# Fitting two helices to a DUF4258 domain-containing protein

How does one small protein match a surface that is oily in one place and charged in the next? Our target, a DUF4258 domain-containing protein, poses that problem. Part of its site is a helix of aromatic and aliphatic side chains, broken by glycines, with arginines near its start. The rest includes strands and a loop that mix prolines and tyrosines with polar and charged groups.

Here is the target: MLRRLRIYFTGFALGLIMVYVMFGNDDSRDLDIWTPSQRILEEIRNDSVLLESEEMICYQECLELSDSLLLSIWTDAEVESLNPGGKPYQYAITLETDEVAYRAIVERNEAEEQRLIKIEDKKTTTYCDCD

And here is our starting minibinder, 80 residues long: SLEKLRRMIQFYHLMREEQDFITEEVEKELMEEAKKEGTKEAEEEAKEIVEDLKGFFHGINLAWEIAIIIEAIEVIEENQ

Predicted structure:
């Protein structure tokens, strides 16, 4: 009983520290390098199979994305889980600036393989047939 | 603010997914090692360690849930 309570309390204390560090100072970028969202983006950037996939090339060509703009989607974007608690894991990656607004959906299966579902331009209704 | 609350909830969900991934990998690795020893005691010890890890994550999750509730109350009090 006491061991389980000690472990639980240790987790609780760490959780409070995490909240304070991330949201106590109005700016939550102190832990960018190891946050789950940055890890997800890093795994996308480092997955050459995903980046060289037919889907990636098709969407890049269809939407006329420069290499630098495409890289920006995997570096500067905001990540949201679309299927929290469920599988397969699906992430919405949104890059939104005054000039551009793109939303990419990436799926990670149980074998940790990543697949591009789609990229859409939120400012236009451009349809890309890249199944 | 509402934006801060949204960011807290987004991070909480991503954190929960990472915790589930870690727990599954630890359980898989420990159960494989316990099967190599071939004793029932090794398997029970492995399960105990996994339950301890889950308890650790539950503590973290409670702290975050409380923080999210507090922020939500502040948003409601802003009458937006």
């Amino acid at each position: 009983m006491l061991r389980r309570l000690r472990i639980y309390f240790t987790g609780f204390a760490l959780g409070l520290i995490m909240v304070y560090v991330m949201f106590g100072n109005d700016d939550s970028r102190d832990l960018d390098i190891w946050t789950p969202s940055q890890r997800i983006l890093e795994e996308i950037r480092n997955d050459s199979v995903l980046l060289e996939s037919e889907e990636m090339i098709c969407y890049q060509e269809c939407l006329e994305l420069s290499d630098s703009l495409l890289l920006s989607i995997w570096t500067d974007a905001e990540v949201e889980s679309l299927n929290p608690g469920g599988k397969p894991y699906q992430y919405a990656i949104t890059l939104e600036t005054d000039e551009v607004a793109y939303r990419a959906i990436v799926e990670r299966n149980e074998a940790e393989e990543q697949r591009l579902i789609k990229i859409e331009d939120k400012k236009t209704t451009t349809y890309c047939d890249c199944d | 603010s509402l934006e801060k609350l949204r960011r807290m909830i987004q991070f909480y969900h991503l954190m929960r997914e990472e915790q589930d991934f870690i727990t599954e990998e630890v359980e898989k690795e420990l159960m494989e090692e316990a099967k190599k020893e071939g004793t029932k005691e090794a398997e029970e010890e492995a399960k105990e360690i996994v339950e301890d890890l889950k308890g650790f994550f539950h503590g973290i999750n409670l702290a975050w849930e409380i923080a999210i509730i507090i922020e939500a109350i502040e948003v409601i009090e802003e009458n937006q």

Every structure and binding outcome here is computed, and none is measured. The binder's first helix runs from target Phe23 across to the strands and loop, while its second lies along the target's oily helix. We compare each variant with the current lead, the best design up to that point. I flag target residues as such; all others belong to the binder.

## The oily helix and its surroundings

We begin with Trp64→Phe, whose predicted affinity is seemingly the same as the starting design's. On the second helix, tryptophan covers target Gly15, Met18, Val19, Met22 and Phe23, while phenylalanine keeps only target Met18 and Val19. The larger ring's reach appears dispensable, but with no gain, tryptophan stays.

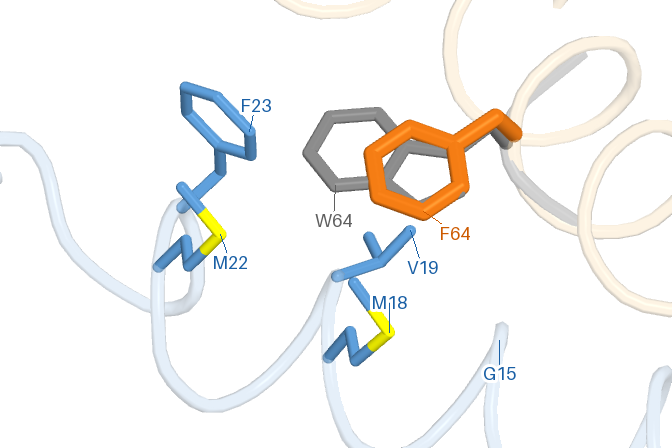
Trp64→Phe beside target Met18, Val19, Met22 and Phe23, with the old side chain gray, the new one orange and target residues blue. Dashes in these pictures mark polar contacts in a single prediction; only those that persist from model to model count as bonds in the text.

Met15→Phe/Glu51→Asp makes no difference to predicted binding. Met15 only grazes target Met18 and Pro36, as Glu51 does target Arg4, which may explain the indifference. The variant cannot be placed reliably, and we leave it behind.

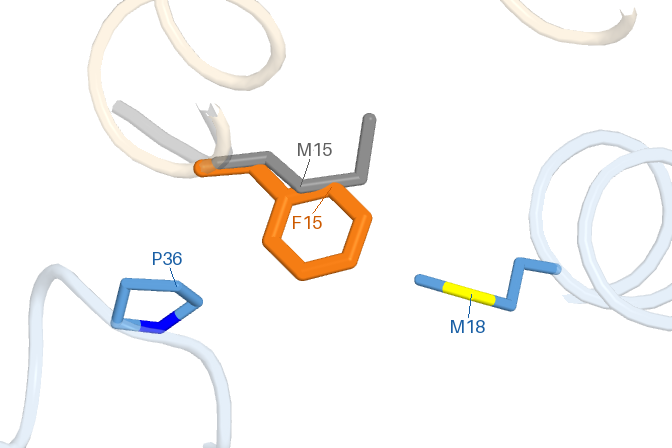
Met15→Phe near target Met18 and Pro36.

With His13→Tyr/Leu14→Ala/Glu48→Arg/Phe56→Arg, modelled binding worsens. In the current lead, His13 touches target Pro84, Leu14 meets target Pro36 and Tyr91, Glu48 pairs with target Arg3, and Phe56 covers target Thr10, Gly11 and Leu14. Charge repulsion at position 48 is one plausible cause, but the new arrangement is uncertain and no substitution is isolated.

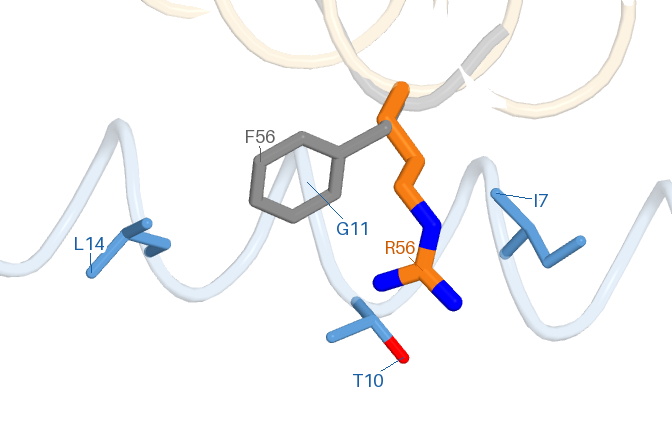
Phe56→Arg, overlaid on the earlier design's pose, with target Ile7, Thr10, Gly11 and Leu14.

## The strands and loop

Next is Glu17→Asp, and computed affinity increases. This first-helix glutamate hydrogen-bonds to target Ser81 and Tyr91. Aspartate, one methylene shorter, keeps the bond to target Ser81, finds the backbone of target Gly85, and rests against target Tyr89 and Tyr91. Leu14 also gains contact with target Ser81. The shorter acid seems to fit the loop more closely, and this becomes the current lead.

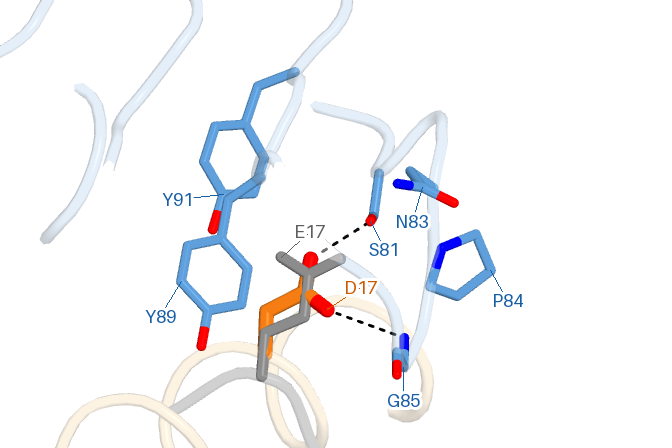
Glu17→Asp among target Ser81, Gly85, Tyr89 and Tyr91.

## The glycine face

The Gly59→Phe variant probably binds worse, the prediction says. Glycine hardly reaches target Tyr8, Gly11 and Phe12, whereas phenylalanine presses against them. Yet His58 loses target Tyr8, and Ile60 loses its backbone hydrogen bond to target Gly11. I infer that the ring obstructs the close approach that glycines allow between helices.

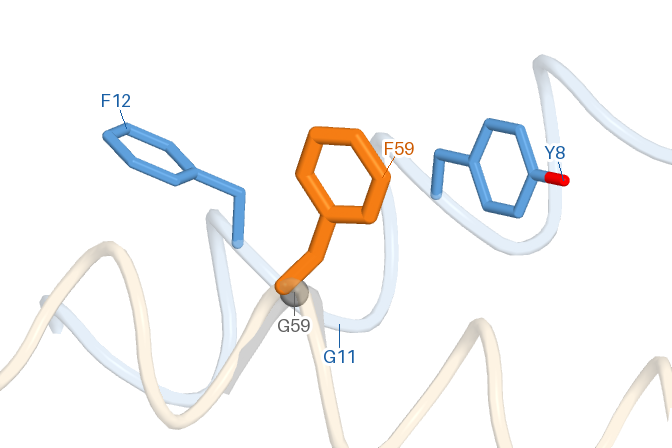
Gly59→Phe opposite target Tyr8, Gly11 and Phe12.

For Ile60→Thr, predicted affinity seems unchanged. The backbone bond to target Gly11 survives, and threonine trades packing against target Gly11 and Gly15 for a further hydrogen bond to the former's backbone. Phe11 gains target Ile33, while Leu14 loses target Pro36. These exchanges may cancel, and the current lead stands.

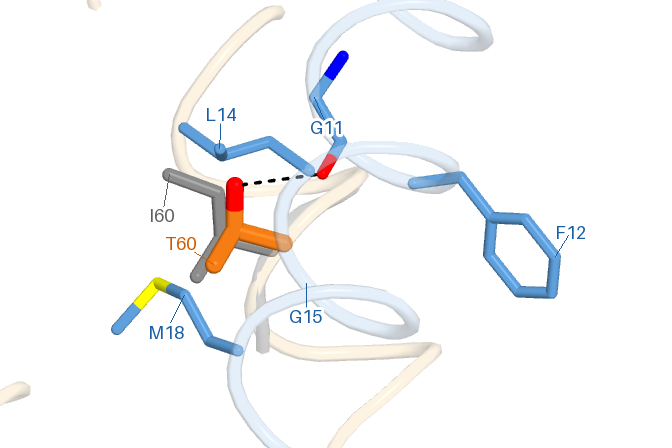
Ile60→Thr beside target Gly11 and Gly15.

His13→Asn/Leu62→Phe leaves modelled binding about where it was. Asparagine touches target Pro84 as histidine does, and phenylalanine takes over leucine's contacts with target Tyr8 and Phe12. Although Phe21 picks up target Tyr89, the current lead is unchanged.

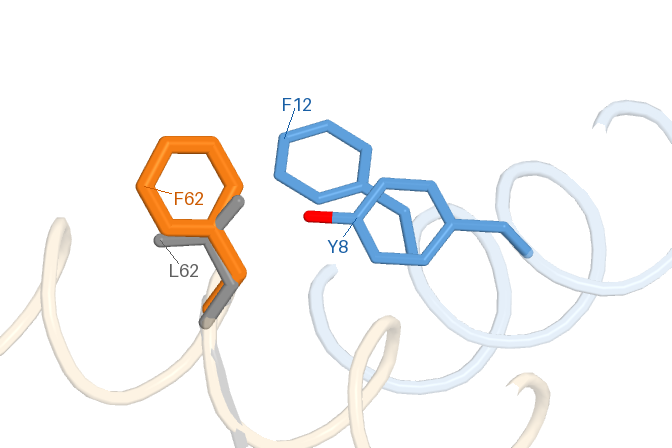
Leu62→Phe against target Tyr8 and Phe12.

## Along the binder's first helix

Now take Gln10→Leu/Phe11→His/Glu25→Lys/Phe56→Gln: predicted binding improves. Leu10 lies against target Glu78 and Glu80, which glutamine only brushes. His11 keeps target Met22, Thr35 and Pro36, exchanging target Met18 for Phe23. Gln56 gives up packing for a hydrogen bond to target Thr10. Lys25 turns a repulsion with target Glu112 into a salt bridge, an appealing explanation that we cannot separate from the others.

Elsewhere, Phe21 gains target Tyr89 and Glu110, Asp52 loses its bridge to target Arg4, and Glu18 nears the like-charged target Glu43. All four substitutions carry forward.

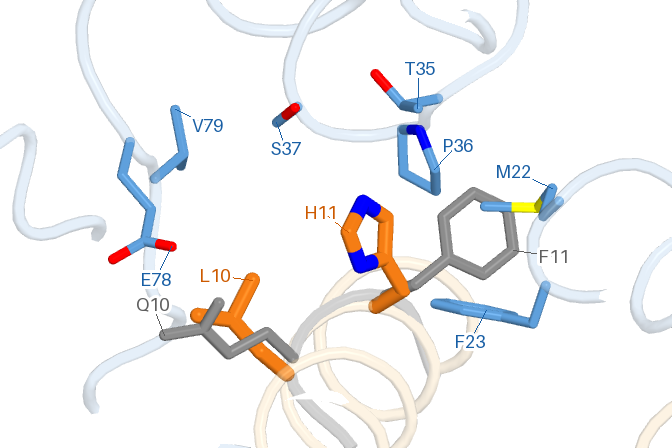
Phe11→His and Gln10→Leu with target Met22, Phe23, Pro36 and Glu78.

In variant Phe21→Met/Trp64→Phe, computed affinity rises over the current lead. Methionine keeps target Tyr89 and Arg108 but leaves target Glu110 and Glu112, and Phe64 again contacts just target Met18 and Val19. Glu18 moves away from target Glu43 and switches its salt bridge from target Arg108 to Arg39. Since Trp64→Phe alone was neutral, you might suspect the methionine, but the background has changed, so we credit and keep the pair.

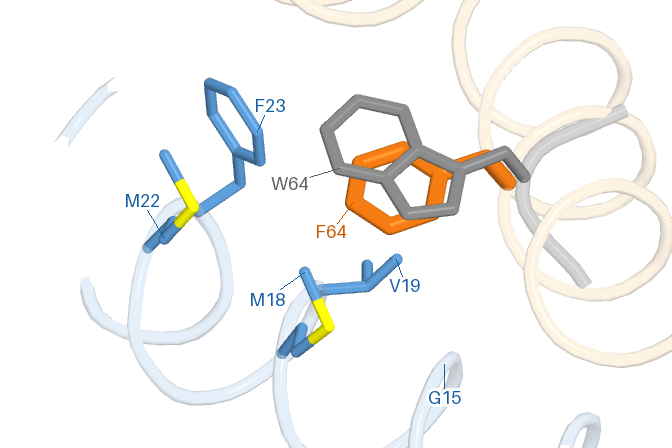
Trp64→Phe with target Gly15, Met18, Val19, Met22 and Phe23.

The Arg6→Tyr/Asp17→Met/Glu18→Gln variant is expected to bind far worse. It removes the charges through which Arg6 pairs with target Glu78 and Glu18 with target Arg39. Nor can methionine reproduce aspartate's hydrogen bonds to target Ser81 and Gly85. No dependable complex emerges, perhaps because these polar links together position the helix.

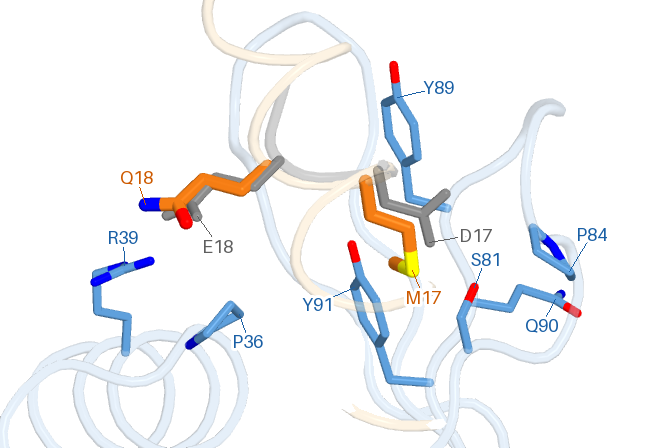
Asp17→Met and Glu18→Gln, overlaid on the earlier design's pose, with target Arg39, Ser81, Tyr89 and Tyr91.

## The near end of the target helix

With His13→Asn/Ile60→Thr/Leu62→Phe, predicted affinity appears higher. Asn13 retains target Pro84. Thr60 adds a hydrogen bond to the backbone of target Gly11, this time keeping contact with target Gly15. Phe62 reaches target Tyr8 and Phe12, where leucine now touches only the latter. These substitutions were neutral earlier, so either their combination or the new background seems to matter. All three join the current lead.

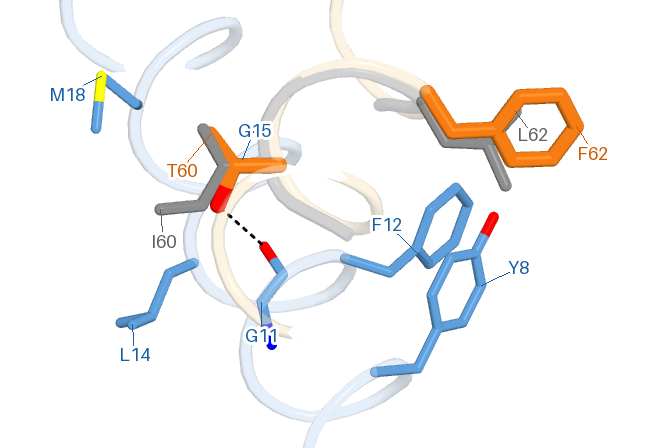
Ile60→Thr and Leu62→Phe along target Tyr8, Gly11, Phe12 and Gly15.

Glu51→Ile has little effect on modelled binding. Either side chain merely skims target Arg4, suggesting a peripheral position, and we keep glutamate.

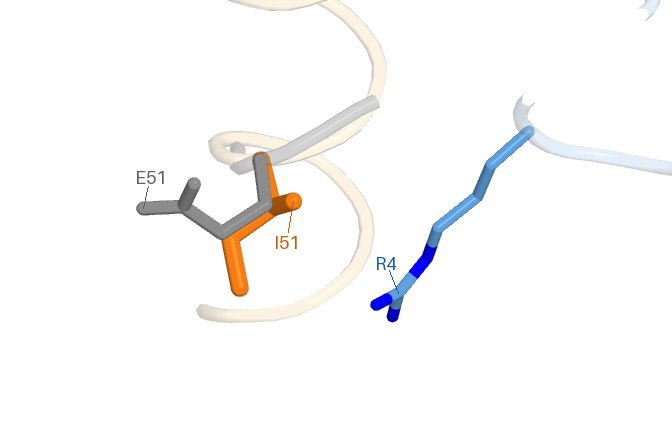
Glu51→Ile near target Arg4.

## Charges around the rim

Consider Arg6→Lys/Met15→Lys: predicted binding worsens sharply. Arg6 bridges to target Glu78, and lysine preserves the charge but alters reach and geometry. Position 15 acquires a charge where methionine sits loosely beside the nonpolar target Met18 and Pro36. Either could hurt, but without a trustworthy structure, the contacts do not explain so large a loss.

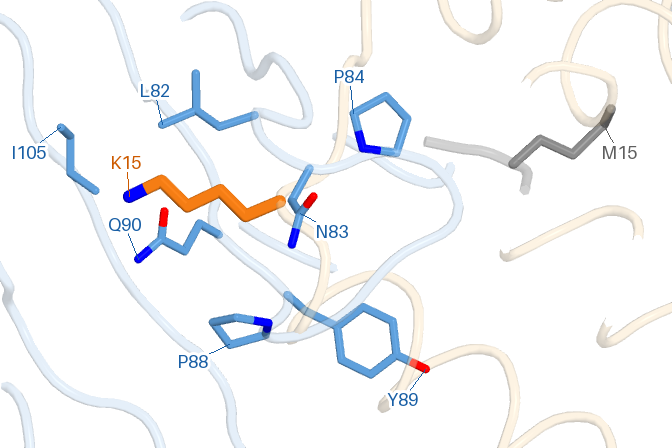
Met15→Lys, overlaid on the earlier design's pose, with target Leu82, Pro84, Pro88 and Tyr89.

For variant Asp17→Ala/Asp52→Ser, computed affinity falls far below the current lead's. Alanine's side chain cannot hydrogen-bond to target Ser81 or Gly85, and serine cannot replace the salt bridge from Asp52 to target Arg3. The placement is uncertain, though both helices plausibly lose an anchor.

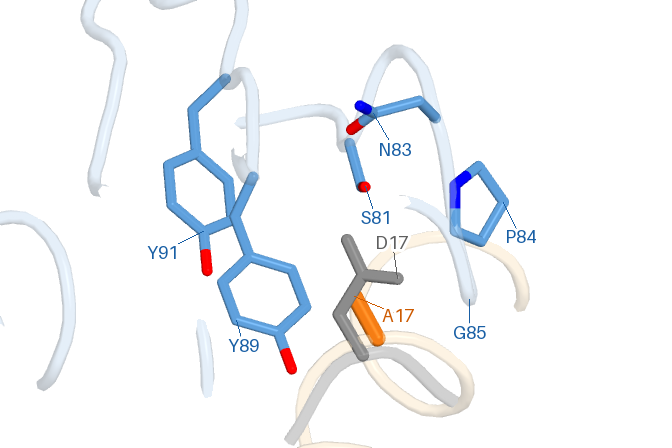
Asp17→Ala among target Ser81, Gly85, Tyr89 and Tyr91.

The Arg7→Ile/Glu48→Arg variant probably binds worse, going by the prediction. Arg7 lies against target Phe23, which isoleucine scarcely reaches. Arg48 still touches target Arg3, but a salt bridge has become a meeting of positive charges. Both variants with this reversal fare worse, though neither tests it alone.

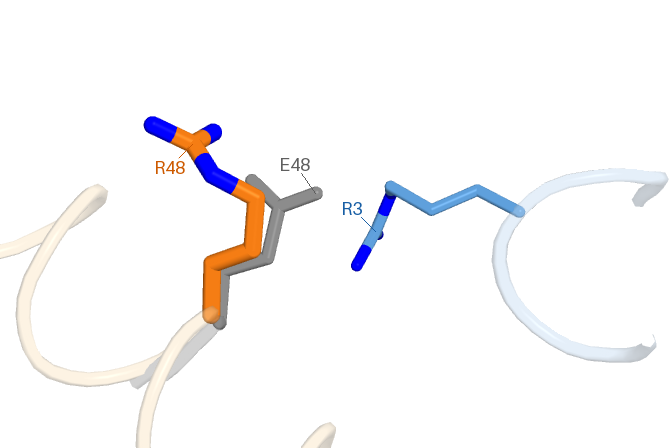
Glu48→Arg beside target Arg3.

## The nonpolar centre

For Arg7→Val/Met8→Trp/Leu14→Met/His58→Trp, predicted affinity looks far lower. In the current lead, Arg7 and Met8 contact target Phe23, His58 meets target Tyr8, and Leu14 nestles among target Pro36, Ser37, Val79, Ser81 and Tyr91. The variant has no reliable placement. Reshaping so many fitted side chains may spoil the match, but we cannot single one out.

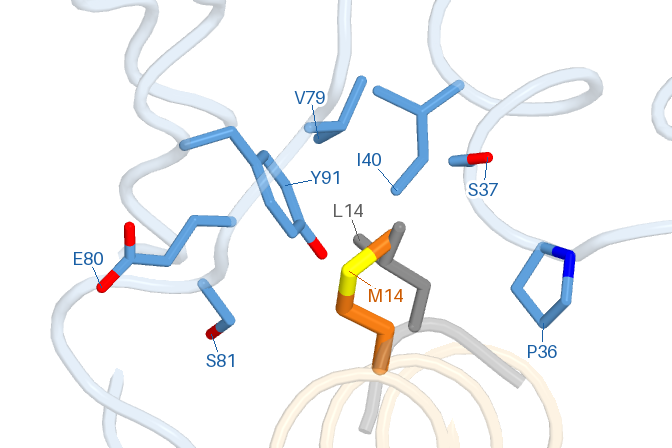
Leu14→Met among target Pro36, Ser37, Val79, Ser81 and Tyr91.

His11→Tyr/Ala63→Met weakens modelled binding. Tyrosine adds target Met18 and Thr35 to histidine's partners, while methionine meets the same target Phe12, Gly15 and Leu16 as alanine. Glu18 gains target Pro36, but Arg7 loses target Phe23. Crowding opposite a target glycine is one possible cause, and the tyrosine may also contribute.

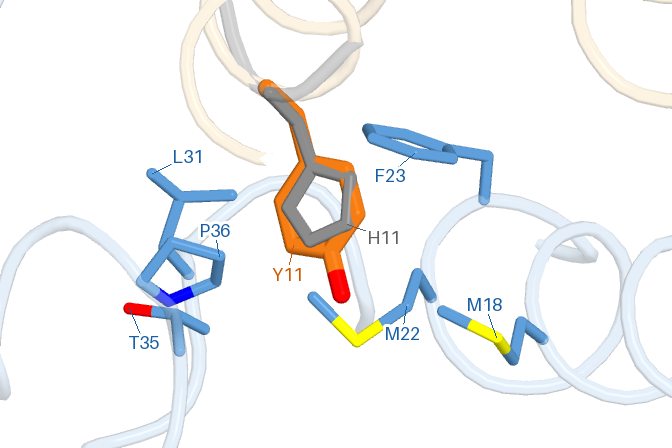
His11→Tyr with target Met18, Met22, Phe23, Thr35 and Pro36.

## The edge of the loop

Turn to Glu24→Asp: predicted binding holds. The shorter acid keeps the salt bridge to target Lys87 but drops the hydrogen bond to target Tyr89. Asp20 gains contact with that tyrosine, and Asp17 loses its bond to target Gly85. We retain glutamate.

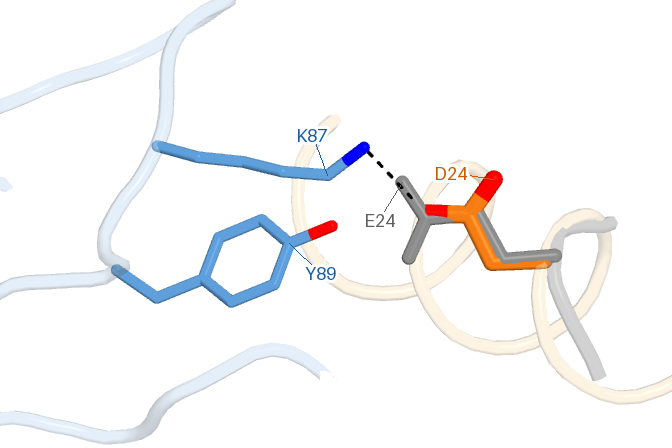
Glu24→Asp beside target Lys87 and Tyr89.

In variant Asp20→Glu, computed affinity roughly matches the current lead's. Aspartate only brushes target Gly85 and Tyr89, while the longer glutamate settles against the glycine. That contact apparently adds little, so aspartate stays.

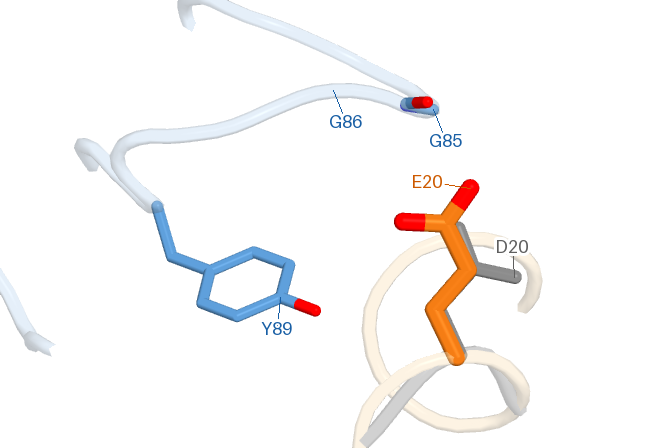
Asp20→Glu near target Gly85, Gly86 and Tyr89.

## The whole interface

Our best design, predicted to bind far better than the start, carries Gln10→Leu/Phe11→His/His13→Asn/Glu17→Asp/Phe21→Met/Glu25→Lys/Phe56→Gln/Ile60→Thr/Leu62→Phe/Trp64→Phe.

Here is its sequence: SLEKLRRMILHYNLMRDEQDMITEKVEKELMEEAKKEGTKEAEEEAKEIVEDLKGQFHGTNFAFEIAIIIEAIEVIEENQ

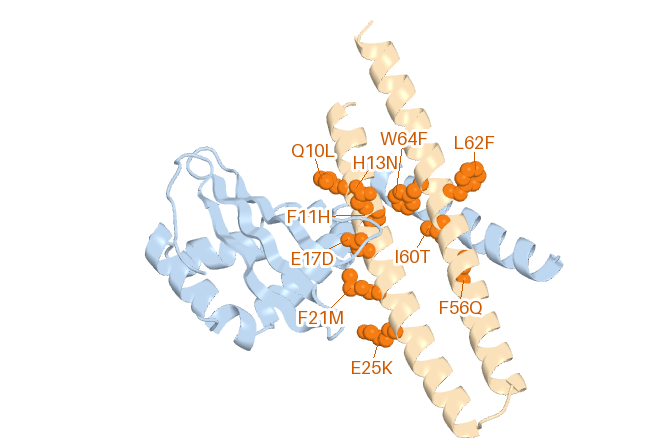
The final complex, with the target pale blue, the binder pale orange and side chains that differ from the start as orange spheres.

So what does this target want? On the binder's first helix, the predictions favor a short acid at 17, facing target Ser81 and Gly85, the only gain traced to a single substitution. Around it they favor leucine at 14 against target Pro36 and Tyr91, and side chains at 7, 8 and 11 that lie against target Phe23.

On the second helix, they favor a close approach to the target's glycines, with glycine at 59 and, less certainly, threonine at 60 and alanine at 63. Hydrophobic side chains at 62 and 64 cover the neighbouring oily surface, and phenylalanine is large enough for both.

Around the rim, they favor complementary charges: Arg6 for target Glu78, Glu18 for target Arg39, an acid at 24 for target Lys87, and Glu48 and Asp52 for target Arg3. Most of that evidence comes from combined substitutions, while positions 20 and 51 appear tolerant. The predictions argue against bulk at 59 and, with the same caution about combinations, against positive charge at 15 or 48 and against stripping the acids from 17, 18 and 52.